# A nanobody against a RelE/ParE family toxin

Our starting design is a nanobody of 122 residues that sits against a mostly helical face of its target, a type II toxin-antitoxin system RelE/ParE family toxin from Synechococcales. None of these binders has been made or tested; structures and binding effects alike are predictions.

The target: MDIRLLDAARDDLRNGWIFYERQLVGLGDRFLDAIEADVRFLSLYAGIHSKVDGFHRLLIRRFPFALYYLVEEERIDIYAILDCRRDPLLIRSRLQTDRPNP

The starting binder: EVQLLESGGGEVQPGGSLRLSCAASGFTFSQYTMSWYRQAPGKQREWVSVIYIIGFTKYAESVKGRFTISRDNAKNTLYLQMSSLRAEDTAVYYCTSSRHFSGGNEEEPDYWGQGTLVTVKP

Predicted starting complex, target first:
Amino acid sequence: MDIRLLDAARDDLRNGWIFYERQLVGLGDRFLDAIEADVRFLSLYAGIHSKVDGFHRLLIRRFPFALYYLVEEERIDIYAILDCRRDPLLIRSRLQTDRPNP
Amino acid sequence: EVQLLESGGGEVQPGGSLRLSCAASGFTFSQYTMSWYRQAPGKQREWVSVIYIIGFTKYAESVKGRFTISRDNAKNTLYLQMSSLRAEDTAVYYCTSSRHFSGGNEEEPDYWGQGTLVTVKP
Repeated sequence: MDIRLLDAARDDLRNGWIFYERQLVGLGDRFLDAIEADVRFLSLYAGIHSKVDGFHRLLIRRFPFALYYLVEEERIDIYAILDCRRDPLLIRSRLQTDRPNP
Repeated sequence: EVQLLESGGGEVQPGGSLRLSCAASGFTFSQYTMSWYRQAPGKQREWVSVIYIIGFTKYAESVKGRFTISRDNAKNTLYLQMSSLRAEDTAVYYCTSSRHFSGGNEEEPDYWGQGTLVTVKP
């Protein structure tokens, strides 16, 4: 299965990297490694995760983040990668946004 | 068997541009982190750039802003677009692939290509 990181999720990943790298040099890279490890799991087992607000939610191991995705035929679209401890309304807002022009 | 075949190297003037390609076979390309390394004469091999399976990219400070890594999973091909080339960029450039990668600092790549020579004439 192909995996696509939509623009907003790409920004989420960059922001997460900056956040952890500021706390400790190298921690941002560990965050990326954790995301990628769990994304490899998606390529094998996409669609088994329970849905939240209409999206499959994958809880990232070792970091308090969740990855939100949909499966479209032969493609996994990742819509958001968000801190689980943040405002639930922000998460809902991100996931309810219709795909306007990029 | 895994193969990584680099191409696009050659001679170029300072300030010039080259595009390197790496044709991959023998593994599921879309599930591997891909990167470029280089080795200048008399120097140790050094990491240049990485592109993760999720599309996130990182660059060594020495090439940031001048080099662009990209991949085409449909063609099993990795690219390195090099611009504003300098004499210190002269090296053999290697395509590499790995199931795991930590920015070139912790683990060796799983597979290495044969390399393509880039020469920036003084």

We number each chain sequentially, without an antibody scheme. The binder's CDR2 loop makes most of the contact. Its Ile54 rests on target Leu13 and Val39, its Phe56 on target Arg14 and Leu32, and its Tyr52 and Ile53 on target Glu36, while its Lys58 forms a salt bridge with target Asp29. From the binder's other loops, Gln31 and Arg99 reach target Arg40, and Ser102 hydrogen-bonds to target Asp33. Each design swaps binder residues in the best sequence so far, which we call the parent sequence, and is compared with it.

1. If we change tyrosine 52 to threonine, arginine 99 to lysine and serine 102 to glycine, the binder is predicted to bind about equally well. In a shifted pose, its Thr52 gains a hydrogen bond to target Glu36, but the bonds from positions 99 and 102 to target Arg40 and Asp33 disappear. Gains and losses may cancel, and the parent sequence stays.

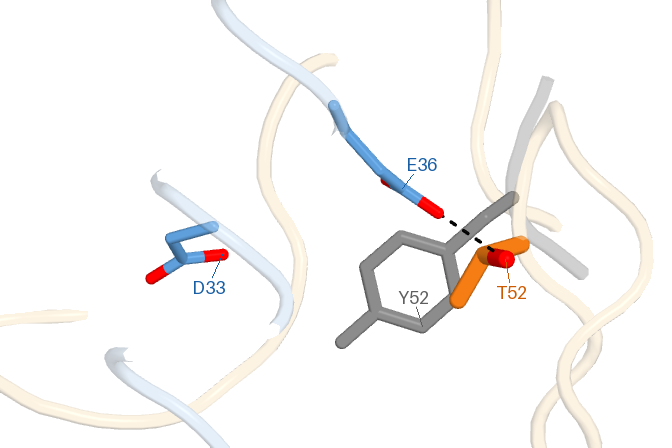
Tyrosine 52 to threonine, with the old side chain in gray, the new in orange, and target Asp33 and Glu36 in blue. In every panel, a dashed line is a polar contact in that particular model; the discussion ignores those that don't recur across predictions.

2. The predicted consequence of tyrosine 52 to serine, phenylalanine 56 to tyrosine, lysine 58 to leucine and glutamate 106 to proline is weakened binding. No reliable placement emerges for this design, so contacts cannot tell us which swap is responsible. We keep none of them.

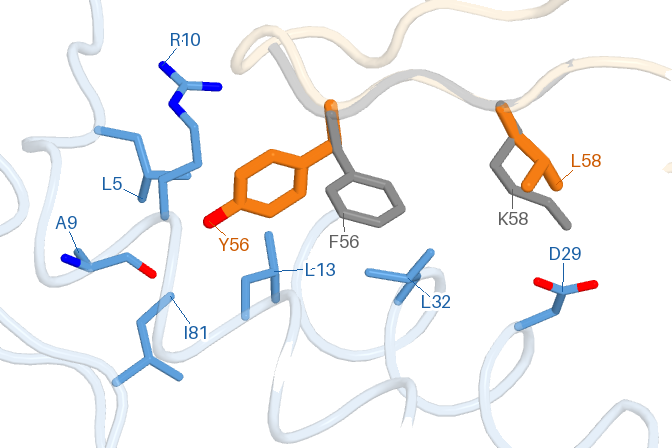
Phenylalanine 56 to tyrosine and lysine 58 to leucine, laid onto the earlier pose near target Leu13, Asp29 and Leu32.

3. As far as predicted binding goes, changing threonine 33 to isoleucine, lysine 58 to leucine, histidine 100 to serine and aspartate 110 to glutamate is roughly neutral. Binder Leu58 gives up the salt bridge to target Asp29 and only grazes the surface, which suggests that this bridge is dispensable. The parent sequence is unchanged.

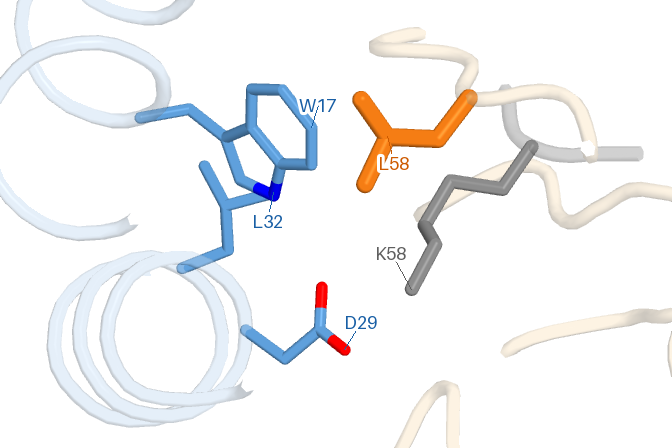
Lysine 58 to leucine, beside target Trp17, Asp29 and Leu32.

4. According to the prediction, changing tyrosine 52 to arginine and glycine 104 to leucine makes the binder far better at holding the target. Where the tyrosine simply leaned on target Glu36, binder Arg52 forms salt bridges with target Asp29, Asp33 and Glu36. These acids lie on successive turns of a helix, a natural match for a long, positively charged side chain. The pose shifts, and binder Leu104 settles against target Gly26. The arginine is the likelier cause, though the swaps arrive together. This design becomes the parent sequence.

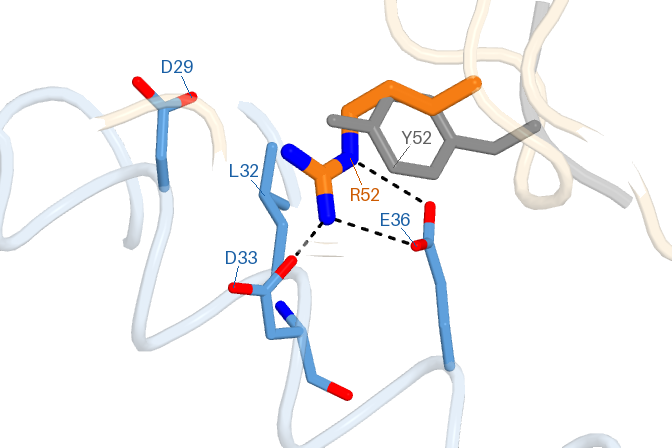
Tyrosine 52 to arginine, with target Asp29, Leu32, Asp33 and Glu36.

5. Under threonine 33 to isoleucine, arginine 52 to tyrosine, arginine 99 to glutamate and leucine 104 to glycine, predicted affinity moves sharply downward. The salt bridges from binder position 52 vanish, as does the leucine's contact with target Gly26. Binder Glu99 removes a positive charge near target Arg40, but any relief appears too small to compensate. We keep the parent sequence.

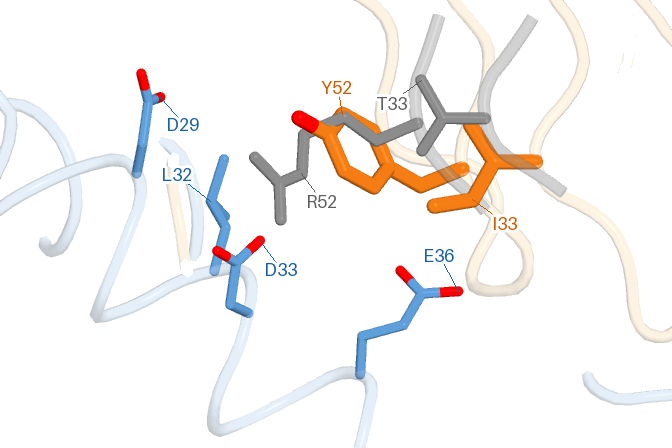
Arginine 52 to tyrosine and threonine 33 to isoleucine, with target Asp29, Leu32, Asp33 and Glu36.

6. If we change threonine 33 to isoleucine, arginine 52 to tryptophan and glycine 103 to arginine, the binder is expected to bind far worse. Its Trp52 covers target Leu32 and Glu36 and even hydrogen-bonds to target Asp33, but it carries no charge. Bulk and hydrogen bonding seem poor substitutes for salt bridges here, and we drop these swaps.

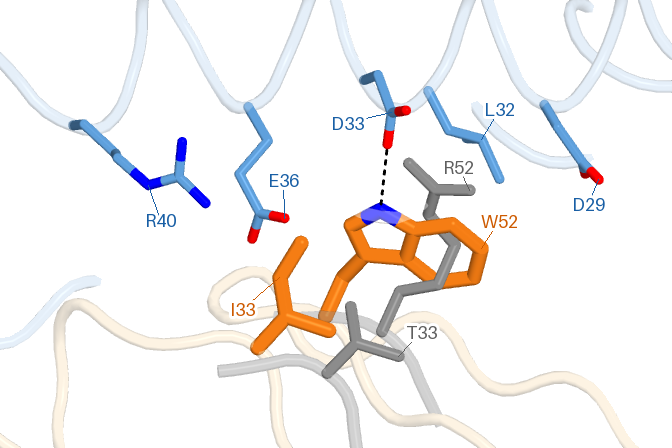
Arginine 52 to tryptophan and threonine 33 to isoleucine, near target Leu32, Asp33 and Glu36.

7. The computed consequence of arginine 52 to phenylalanine, histidine 100 to tyrosine, glycine 103 to arginine and leucine 104 to glycine is weakened binding. Binder Phe52 retains only the contact with target Leu32. In the shifted pose, binder Arg103 pairs with target Asp29 and binder Tyr100 lies against target Glu36 and Arg40, perhaps recovering part of the loss. The parent sequence stands.

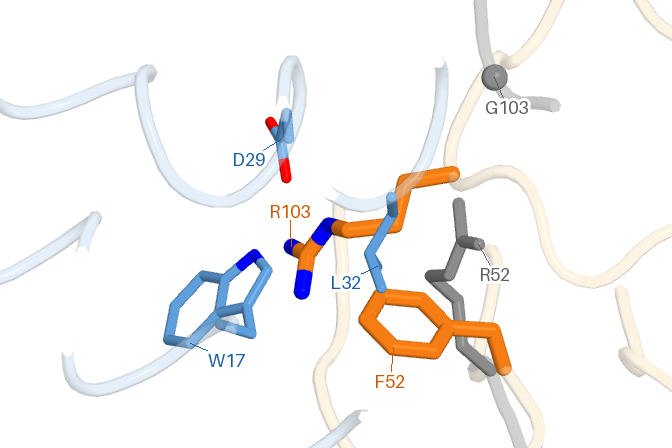
Arginine 52 to phenylalanine and glycine 103 to arginine, with the old binder laid onto the new pose near target Trp17, Asp29 and Leu32.

8. As far as modelled binding goes, changing glutamine 31 to aspartate and threonine 57 to glutamine is about neutral. Binder Asp31 trades a backbone hydrogen bond with target Arg40 for a salt bridge, and binder Gln57 gains a backbone hydrogen bond with target Arg14. New polar contacts may only repay the cost of displacing water. Neither swap is kept.

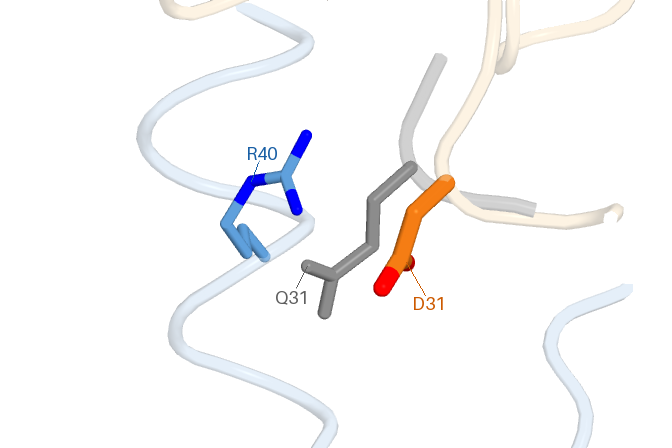
Glutamine 31 to aspartate, beside target Arg40.

9. According to the prediction, changing phenylalanine 56 to tyrosine, lysine 58 to glutamine, histidine 100 to arginine and glycine 103 to arginine makes the binder better at holding the target. The pose shifts, and binder Tyr56 leaves target Trp17 while adding target Leu5, Arg10 and Leu13. Binder Arg103 now lies on that tryptophan and forms a salt bridge with target Glu21, and binder Arg100 meets target Asp33. Binder Gln58 loses the bridge to target Asp29. The broader coverage plausibly helps, although no swap can be credited alone. This is our new parent sequence.

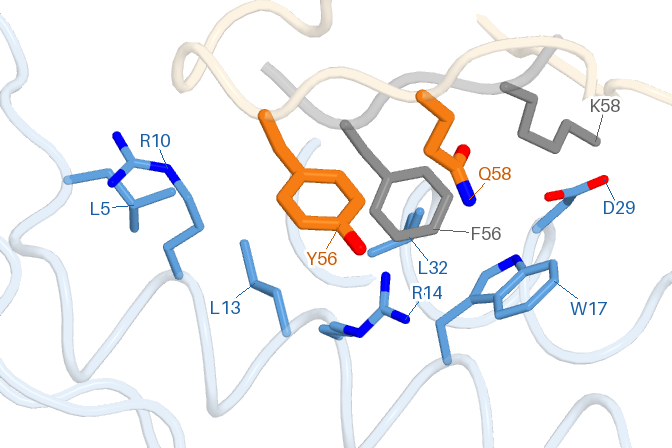
Phenylalanine 56 to tyrosine and lysine 58 to glutamine, among target Leu5, Arg10, Leu13, Arg14, Trp17, Asp29 and Leu32.

10. Under arginine 52 to tyrosine, glutamine 58 to leucine and arginine 100 to tyrosine, computed affinity falls steeply. Binder Tyr52 still touches target Leu32 and Glu36, binder Tyr100 still touches target Asp33, and binder Leu58 gains a seat on target Trp17. With packing largely intact, the lost salt bridges at position 52 are the likeliest explanation. We stay with the parent sequence.

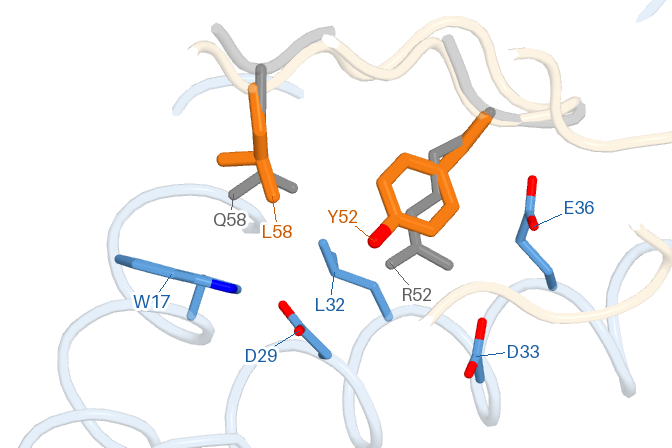
Arginine 52 to tyrosine and glutamine 58 to leucine, with target Trp17, Leu32, Asp33 and Glu36.

11. If we change isoleucine 54 to leucine, tyrosine 56 to histidine and arginine 100 to glycine, the binder is predicted to bind about as well as before. Its Leu54 still fits against target Leu13 and Val39, and its His56 puts a ring against target Trp17 and Leu32. Similar side chains appear to be tolerated here, and losing Arg100 brings no evident net cost in this combination. The parent sequence remains.

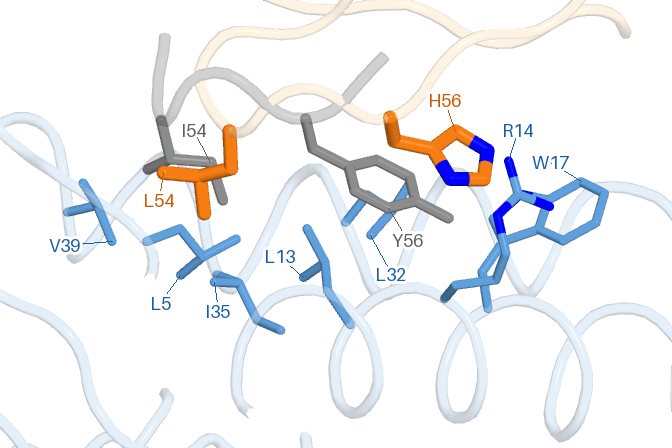
Isoleucine 54 to leucine and tyrosine 56 to histidine, near target Leu5, Leu13, Trp17, Leu32 and Val39.

12. The predicted consequence of arginine 52 to tyrosine, arginine 100 to histidine, arginine 103 to glycine and leucine 104 to glycine is greatly weakened binding. These swaps remove the side chains that paired with target Glu21, Asp33 and Glu36 and covered target Val25. That probably matters, but the new pose is too uncertain to inspect. Nothing carries forward.

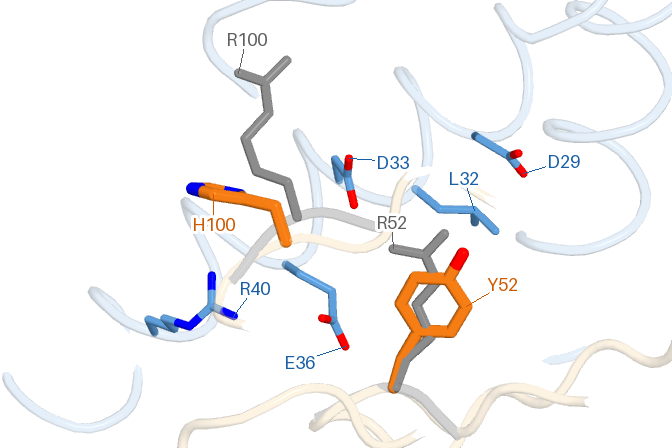
Arginine 52 to tyrosine and arginine 100 to histidine, with target Asp29, Asp33, Glu36 and Arg40.

13. For predicted binding, changing isoleucine 54 to lysine and tyrosine 56 to glutamine is highly detrimental. In the parent sequence, these positions cover a hydrophobic patch that includes target Ile3, Leu5, Leu13 and Val39. Burying a charge and a polar amide there would be costly, though without a dependable pose this remains an inference. We discard both swaps.

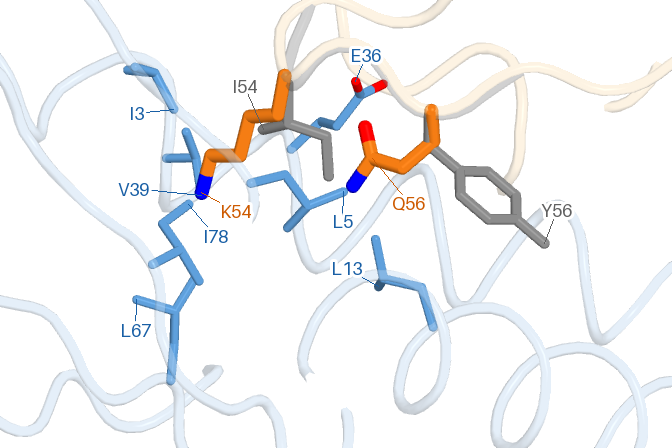
Isoleucine 54 to lysine and tyrosine 56 to glutamine, laid onto the earlier pose near target Ile3, Leu5, Leu13 and Val39.

14. According to the prediction, changing arginine 52 to asparagine, isoleucine 53 to valine and serine 102 to glycine makes the binder far worse at holding the target. It adopts a different pose, in which the swapped residues lose their bonds to target Asp29, Asp33 and Glu36 and merely brush the surface. A short, neutral asparagine presumably cannot anchor the loop as arginine does. The parent sequence holds.

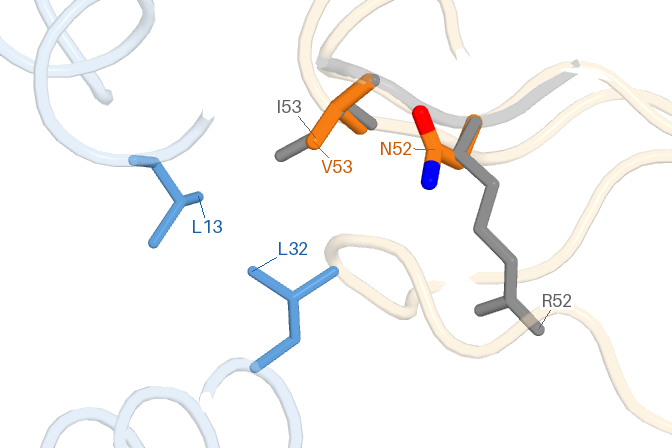
Arginine 52 to asparagine and isoleucine 53 to valine, with the old binder laid onto the new pose near target Leu13 and Leu32.

15. Under glutamine 58 to lysine, arginine 100 to histidine and asparagine 105 to aspartate, modelled affinity moves far downward. Binder Lys58 regains its bridge to target Asp29, but the pose shifts: binder position 100 leaves target Asp33, and binder Thr33 and Ile53 lose their hydrogen bonds to target Glu36. A more negative CDR3 may suit this acidic surface poorly, though the contacts do not fully explain so large a drop. We keep the parent sequence.

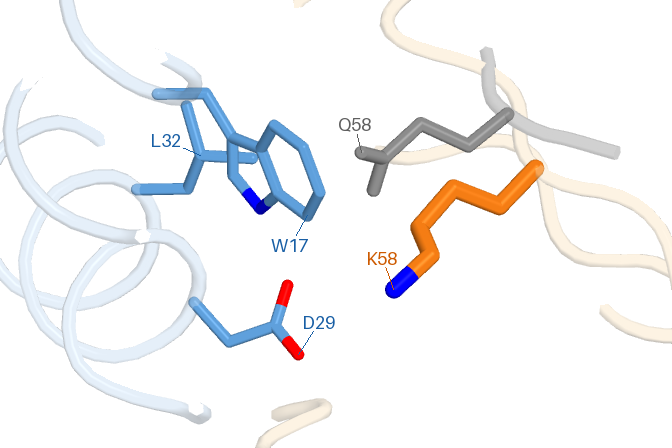
Glutamine 58 to lysine, beside target Trp17, Asp29 and Leu32.

16. If we change threonine 33 to valine, glutamate 106 to proline and proline 109 to alanine, the binder is predicted to bind better. The swapped residues offer no direct explanation, since binder Val33 loses a hydrogen bond to target Glu36 and the others make no lasting contact. However, binder Glu108 gains a salt bridge with target Arg30, so relocating the proline may reshape CDR3. We adopt all three swaps.

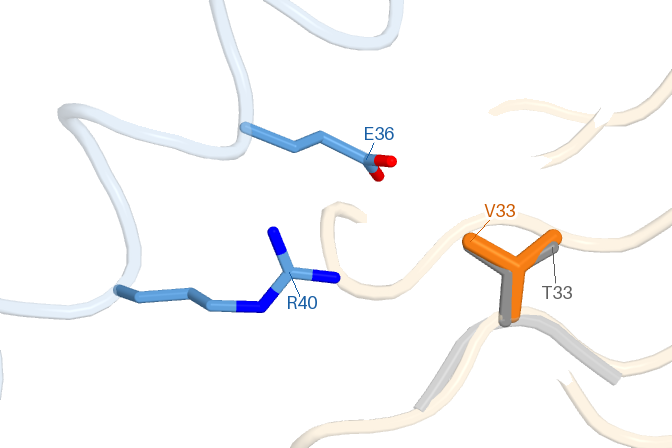
Threonine 33 to valine, near target Glu36 and Arg40.

That last design is the best overall. It is predicted to bind far better than the start, and its interface is modelled with confidence. It carries Arg52 and Leu104 from design 4; Tyr56, Gln58, Arg100 and Arg103 from design 9; and Val33, Pro106 and Ala109 from design 16.

The final binder: EVQLLESGGGEVQPGGSLRLSCAASGFTFSQYVMSWYRQAPGKQREWVSVIRIIGYTQYAESVKGRFTISRDNAKNTLYLQMSSLRAEDTAVYYCTSSRRFSRLNPEEADYWGQGTLVTVKP

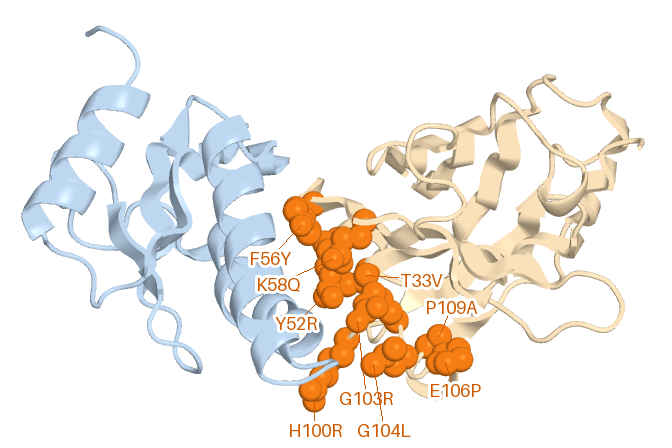
The whole final complex, with the target in pale blue, the binder in pale orange and the side chains that differ from the start as orange spheres.

So what does this target want? Above all, the predictions favor arginine at binder position 52, facing target Asp33 and Glu36. Every design that replaces it fares worse, although other swaps always come along. Next to it, they favor an aliphatic side chain at binder position 54, against target Leu13 and Val39, and a ring at position 56, against target Leu32 and its neighbors. Backbone hydrogen bonds link binder positions 31, 53 and 55 to target Arg40, Glu36 and Arg10, respectively.

In the binder's CDR3, the favored combination places Arg103 by target Trp17, Glu21 and Asp29, Leu104 on target Val25, and Glu108 opposite target Arg30. Binder Arg100 pairs with target Asp33, but appears more replaceable.

The predictions argue against trading binder Arg52 for a neutral residue, however well it packs, and against putting charged and polar side chains together on the hydrophobic patch. They also give little reason to chase a salt bridge from binder position 31 or 58, since an added charge pair is worthwhile only if the interface as a whole benefits.